# An antibody Fv against a DUF2188 domain-containing protein

The starting design was an antibody Fv that lay across a helix, its adjoining loop and nearby strands of a DUF2188 domain-containing protein from the Azotobacter group. All structures and changes in binding were computed, not measured.

Target: MAKTEEYDMAIWSITFNKDGNTVKMVTESAAKPSVEEASRKVLELARREGFERRDNGGGNGAKEPALQLFERYGITLSGILKTG

Starting design: VH: EVQLVESGGGLVQPGGSLKLSCAASGFTFSKSIMNWVRQAPGKGLEWVARIYSKSYDYDTYYADSVKDRFTISRDDSKNTAYLQMNNLKTEDTAVYYCARFPQITEDLSSYWGQGTLVTVSS VL: QTVVTQEPSLTVSPGGTVTLTCGSSTGDVGSVNFANWVQQKPGQAPRGLIGSTINRVSGTPARFSGSLLGGKAALTLSGVQPEDEAEYYCLLQGEDVGVFGGGTKLTVL

This is the structural model for those sequences.
Amino acid sequence: MAKTEEYDMAIWSITFNKDGNTVKMVTESAAKPSVEEASRKVLELARREGFERRDNGGGNGAKEPALQLFERYGITLSGILKTG
Amino acid sequence: EVQLVESGGGLVQPGGSLKLSCAASGFTFSKSIMNWVRQAPGKGLEWVARIYSKSYDYDTYYADSVKDRFTISRDDSKNTAYLQMNNLKTEDTAVYYCARFPQITEDLSSYWGQGTLVTVSS
Amino acid sequence: QTVVTQEPSLTVSPGGTVTLTCGSSTGDVGSVNFANWVQQKPGQAPRGLIGSTINRVSGTPARFSGSLLGGKAALTLSGVQPEDEAEYYCLLQGEDVGVFGGGTKLTVL
Repeated sequence: MAKTEEYDMAIWSITFNKDGNTVKMVTESAAKPSVEEASRKVLELARREGFERRDNGGGNGAKEPALQLFERYGITLSGILKTG
Repeated sequence: EVQLVESGGGLVQPGGSLKLSCAASGFTFSKSIMNWVRQAPGKGLEWVARIYSKSYDYDTYYADSVKDRFTISRDDSKNTAYLQMNNLKTEDTAVYYCARFPQITEDLSSYWGQGTLVTVSS
Repeated sequence: QTVVTQEPSLTVSPGGTVTLTCGSSTGDVGSVNFANWVQQKPGQAPRGLIGSTINRVSGTPARFSGSLLGGKAALTLSGVQPEDEAEYYCLLQGEDVGVFGGGTKLTVL
């Protein structure tokens, strides 16, 4: 039998809203990502692709990833679904 | 209607310098991350550098092969990106493209110039 | 240093289906989540096809689709046309650098 955890990996679609549009990304994970984990991945995507930031000054105080998404980018998560 | 036009390539001796320009039109340059990609004759693509927009404080990143020798910059008022290349080596010989990669929340368009040739030879 | 691995060449018949893959030497799933696919025909500038692993670039034919497959980024061509004969590059964008794969030469015959 296979003995690696890699056979338990699944593909997840993370869906979010920005500026009234629904957008998605994919990630691979054994367990369903938590809201915090999904938010961190969307923050990473936002940085790597240079998403437009809200004009709210330099002093964002939010530490929680979901709050950072909202305050920094106006993004809200809307779904985490197993692909398929 | 979108154009990216590279210029400034040419023949240069090892140790020399060149500055490439990438003039952009037909899209919102000031919100775009701009990249330089090169291709040596008969070889594949190599990512060289990128520069973020003003809202990211114009952050820059470089491939290890060019770090400390090349500098990417931009002038949003002229819709132009630049690549300053110093201490050139023969392995820097390539066609240099400027490119805007897809940004999924701005638009899903990808733009590439036609390239400018840099030849580093004695 | 991250090395990005692609099949060196693949052959497909017109109307067939082929899947190109793009793997990272680190095995980091995060890197393949941010894959761009680029087409280049001989003597031409590159052309973007797919961004952020799954998103078709404007003007990319519907027969091109991007996905995540077993820890790799994948480009699938369904109903391949003769004009799809080209070299296909995968770009994985890491935290501070991008890395192109060596390219896959797709032959349609």

Numbering is sequential along each chain, and residues without a heavy-chain or light-chain label belong to the target. Heavy-chain CDR-H2 gathered around R47 and the loop from G50 to R53, while CDR-H3 met E49 and F51. The light chain covered R48 and the strand from K24 to E28.

## The target strand and the helix beside it

With light-chain S52N, the predicted association seemed to hold. This CDR-L2 position traded a hydrogen bond to E49 for one to the K24 backbone, perhaps an even exchange. The serine was kept.

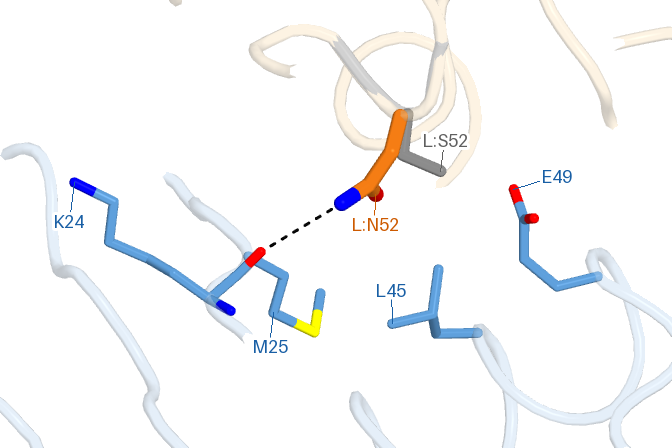
Light-chain S52N is shown with K24, M25, L45 and E49, the old side chain in gray, the new in orange and target residues in blue. Throughout, dashed lines are the polar contacts of just the one model drawn; the text follows the consensus of the predictions, so the two can differ.

With light-chain V29E, the computed affinity stayed about where it was. The CDR-L1 valine had only grazed E28, and glutamate found no lasting partner. The starting design remained the best so far.

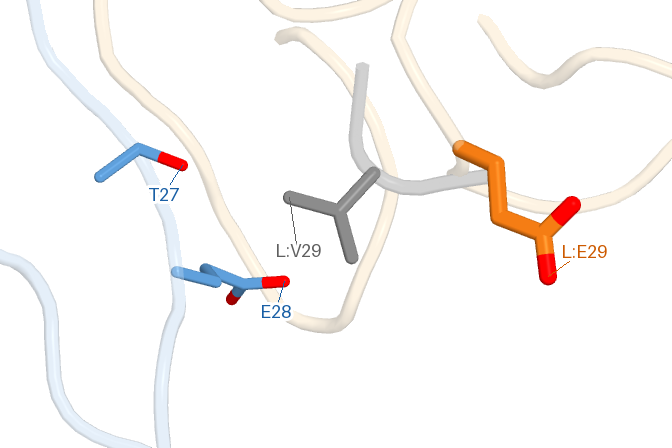
Light-chain V29E is shown with target T27 and E28.

The variant combining heavy-chain D59Y + P102Y with light-chain F34Y was modelled as a weaker binder and set aside. Heavy-chain position 59 in CDR-H2 lost its salt bridge to R47, while heavy-chain position 102 in CDR-H3 still only brushed E49. In CDR-L1, light-chain Y34 stayed against M25, L45 and R48, left E44 and hydrogen-bonded to the K41 backbone. The loss could not be assigned to any one mutation.

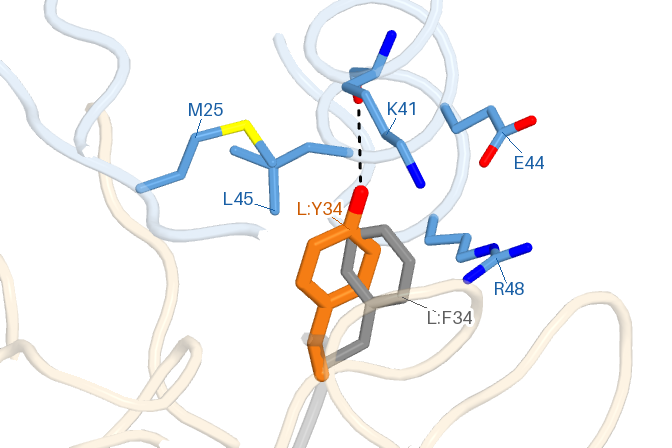
Light-chain F34Y is shown with target M25, K41, E44, L45 and R48.

For heavy-chain Y56E, the prediction was probably no real difference. The CDR-H2 tyrosine had rested against R47, G50 and R53, with hydrogen bonds to Y73 and the backbones of A46 and F51. Glutamate kept the Y73 bond and formed salt bridges with both arginines, which may have compensated for the ring. The tyrosine stayed.

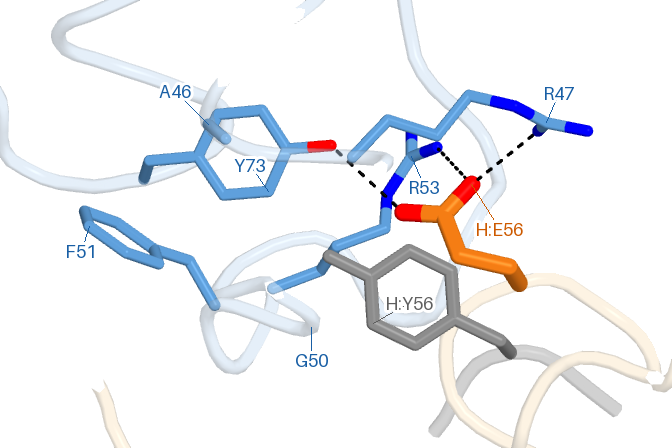
Heavy-chain Y56E is shown with target A46, R47, G50, F51, R53 and Y73.

Light-chain V29A emerged as possibly neutral for predicted affinity and was not retained. Alanine gave up the faint contact with E28. Like the glutamate before it, this suggested that the valine contributed little.

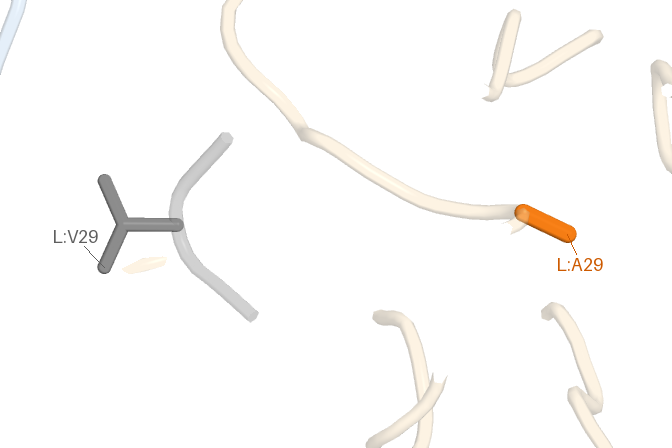
Light-chain V29A is shown with the old binder laid onto the new pose and no target residue near enough to draw.

The light-chain N55Y variant was predicted to engage the target more strongly than the starting design did. Where the CDR-L2 asparagine had scarcely reached K24, tyrosine lay against it and hydrogen-bonded to its backbone. The longer side chain probably spanned a gap to the strand. This became the best design so far.

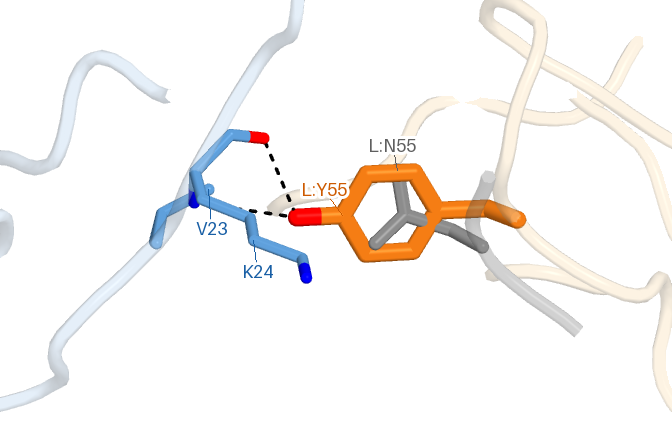
Light-chain N55Y is shown with target V23 and K24.

## The helix arginines and the patch around F51

With heavy-chain Y52W and light-chain I54L + G94Q, the modelled association seemed to deteriorate sharply, and the variant was dropped. In CDR-H2, tryptophan kept the hydrogen bond to the R47 backbone but no longer nestled against that residue. The CDR-L2 leucine added M25 to its neighbours K24 and V26, and the CDR-L3 glutamine, like glycine, only skimmed R48. Light-chain Y55 also lost its close fit against K24. These modest shifts did not explain so large a loss.

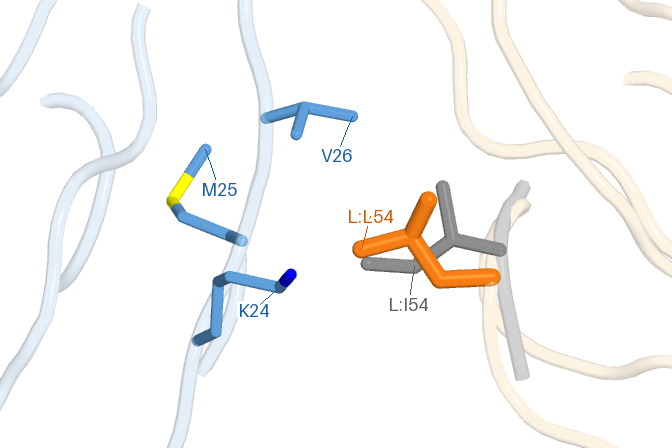
Light-chain I54L is shown with target K24, M25 and V26.

With heavy-chain T105P, the expected affinity was essentially unchanged. The CDR-H3 threonine had leaned on F51, and proline reached V23 as well. Heavy-chain E106 gained a salt bridge to K18 but approached the like-charged D19, and heavy-chain I104 left F51. Gains and losses may have cancelled, and the proline was not kept.

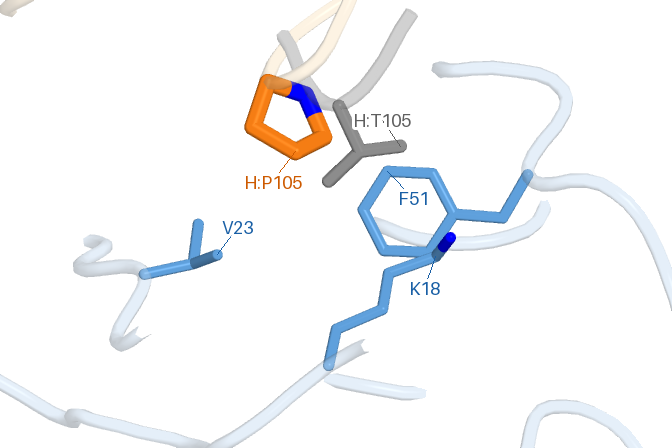
Heavy-chain T105P is shown with target K18, V23 and F51.

The light-chain E95D variant, modelled with the target, was seemingly no different as a binder. The CDR-L3 glutamate had hardly met R48. Aspartate formed a salt bridge with it and bonded through its own backbone to R47, but sat near the negative E44, a possible offsetting cost. The best design so far was unchanged.

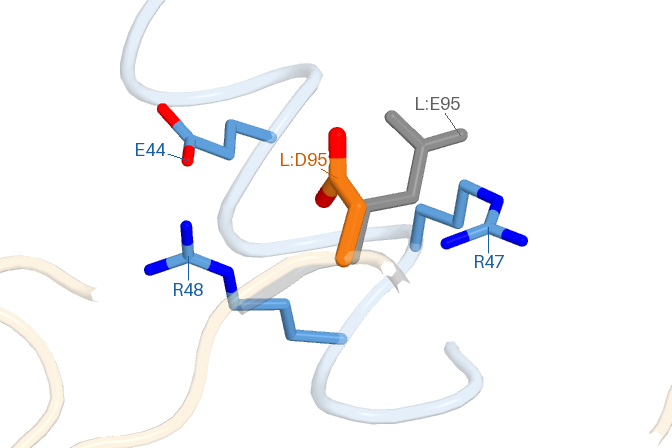
Light-chain E95D is shown with target E44, R47 and R48.

For heavy-chain T105L with light-chain V32L + E95D, the prediction was a probable gain in affinity. Heavy-chain L105 extended the contact at F51 to K18, N21 and V23, a largely nonpolar surface once the lysine's hydrocarbon stem is included. Light-chain position 32 in CDR-L1 still had no stable contact, light-chain D95 only brushed R48, and heavy-chain D59 lost its salt bridge to R47. Better filling of the patch was a plausible cause, though the heavy-chain leucine was never tested alone. All three mutations were carried forward.

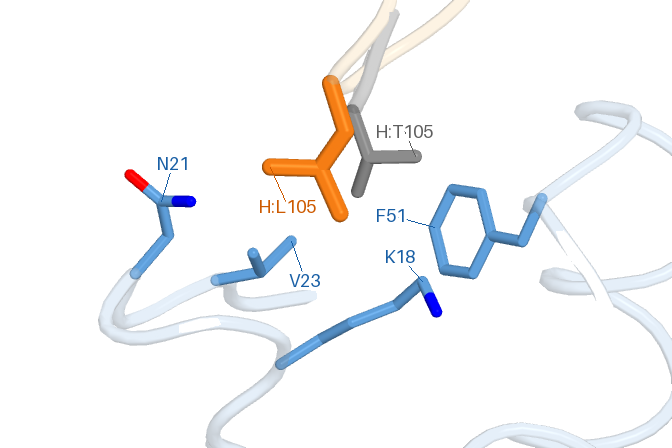
Heavy-chain T105L is shown with target K18, N21, V23 and F51.

## Light-chain CDR-L1 and CDR-L3

Light-chain N33L registered as possibly having no effect on computed affinity and was left out. The CDR-L1 asparagine had rested against M25, whereas leucine made no persistent contact. Neighbouring light-chain F34 took up M25, perhaps covering the loss.

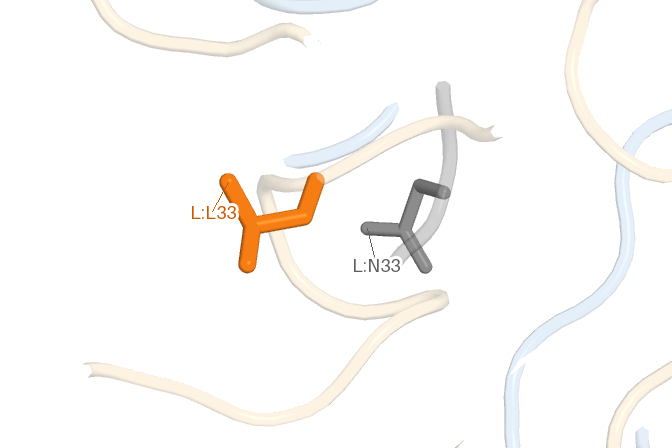
Light-chain N33L is shown with the old binder laid onto the new pose and no target residue near enough to draw.

The light-chain D96T variant was predicted to engage the target more strongly than the best design so far, and replaced it. The CDR-L3 aspartate had formed a salt bridge with R47, which threonine only grazed. Meanwhile, heavy-chain Y52 settled against R47, and heavy-chain R50 hydrogen-bonded to the R48 backbone despite their like charges. Removing the acid may have let the helix sit better against the heavy chain, although the contacts left the cause uncertain.

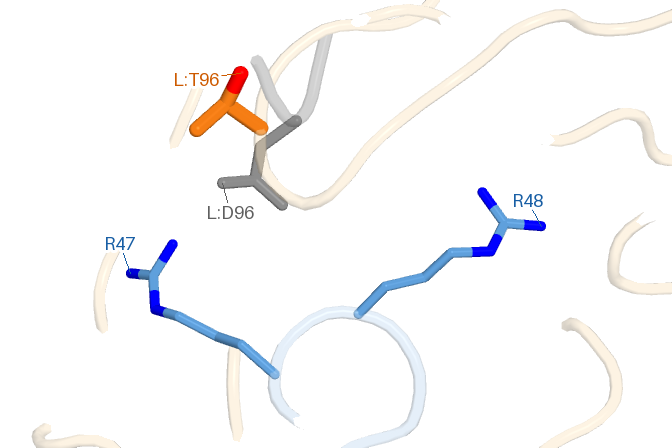
Light-chain D96T is shown with target R47 and R48.

## The end of the helix and the adjoining loop

With heavy-chain Y56N, the predicted association seemed to weaken, so tyrosine was retained. Asparagine kept G50 and the bond to the F51 backbone but lost R47, R53 and Y73. Glutamate had reached those residues and been tolerated, suggesting that reach mattered more here than an aromatic ring.

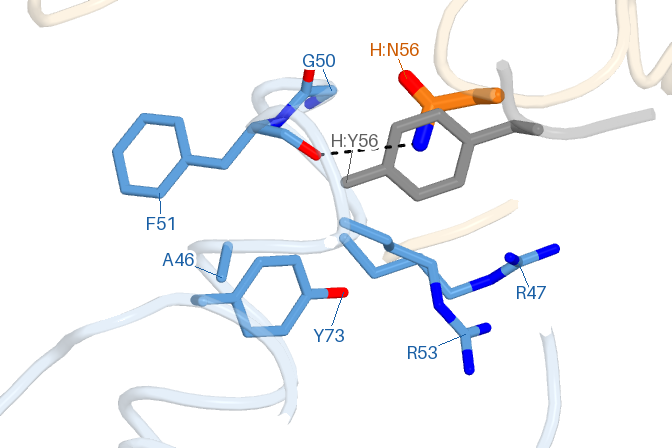
Heavy-chain Y56N is shown with target A46, R47, G50, F51, R53 and Y73.

With heavy-chain Y52E, the computed affinity fell, and the mutation was discarded. Tyrosine had lain against R47, but glutamate found no stable partner despite its complementary charge. Heavy-chain Y61 also lost its close fit against R47. At this spot the arginine apparently favored a tyrosine ring over another acid.

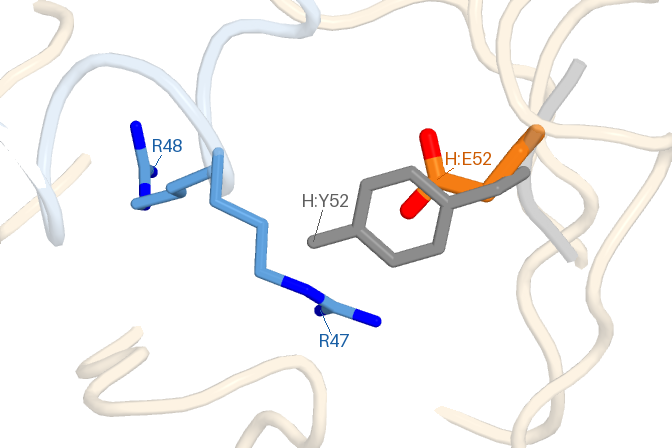
Heavy-chain Y52E is shown with target R47 and R48.

The variant joining heavy-chain Q103Y + L105F with light-chain S52T was seemingly a weaker binder in the model and was not adopted. In CDR-H3, heavy-chain Y103 lay against E49 and F51 but lacked glutamine's bond to the E49 backbone, while heavy-chain F105 exchanged N21 for F16. Light-chain T52 kept serine's hydrogen bond to E49 but lost the one to R48. The added bulk may not have repaid the lost bonds, though no mutation was isolated.

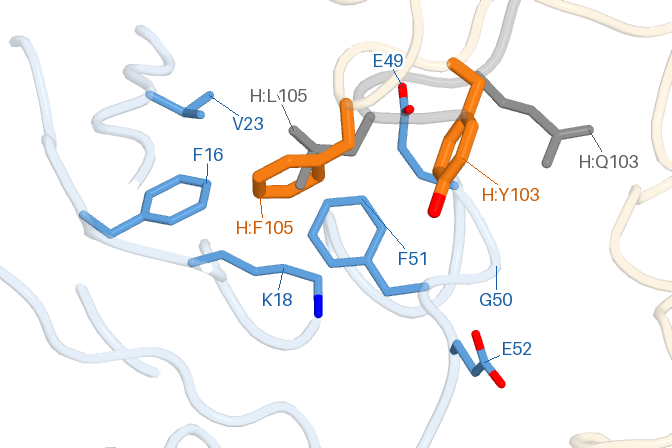
Heavy-chain Q103Y + L105F is shown with target F16, K18, V23, E49, G50, F51 and E52.

## The whole interface

The best design overall carried heavy-chain T105L and light-chain V32L + N55Y + E95D + D96T. It was predicted to bind far better than the starting design, and its interface was modelled with confidence.

Final design: VH: EVQLVESGGGLVQPGGSLKLSCAASGFTFSKSIMNWVRQAPGKGLEWVARIYSKSYDYDTYYADSVKDRFTISRDDSKNTAYLQMNNLKTEDTAVYYCARFPQILEDLSSYWGQGTLVTVSS VL: QTVVTQEPSLTVSPGGTVTLTCGSSTGDVGSLNFANWVQQKPGQAPRGLIGSTIYRVSGTPARFSGSLLGGKAALTLSGVQPEDEAEYYCLLQGDTVGVFGGGTKLTVL

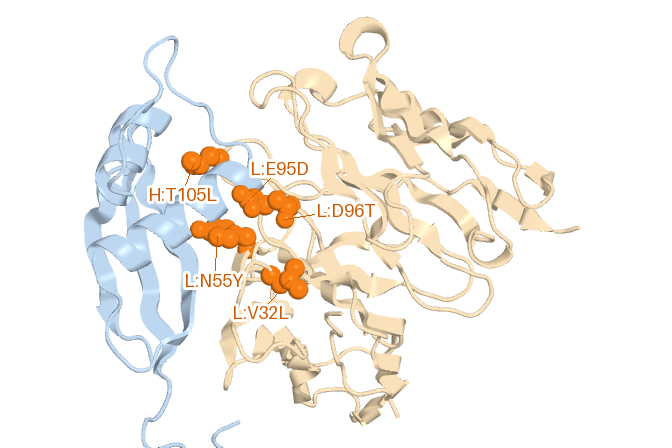
The final complex is shown with the target in pale blue, the binder in pale orange and side chains that differ from the start as orange spheres.

The predictions favored a binder that enclosed R47, R48 and E49. Heavy-chain Y52, Y56 and Y61 laid rings against R47, with heavy-chain D59 and light-chain D95 supplying opposite charge. Light-chain F34 covered R48, while the polar light-chain S52 and heavy-chain Q103 hydrogen-bonded to the helix.

Around this core, they favored a tyrosine at light-chain position 55 to reach the K24 backbone, and neutral threonine over aspartate at light-chain position 96. Leucine at heavy-chain position 105, against V23 and F51, was favored as part of a combination. Light-chain positions 29 and 33 appeared indifferent to the mutations tried.

The predictions disfavored a short amide at heavy-chain position 56, an acid at heavy-chain position 52, and the tested combinations that brought larger aromatics into the heavy-chain loops. An added salt bridge was not in itself enough to improve predicted binding.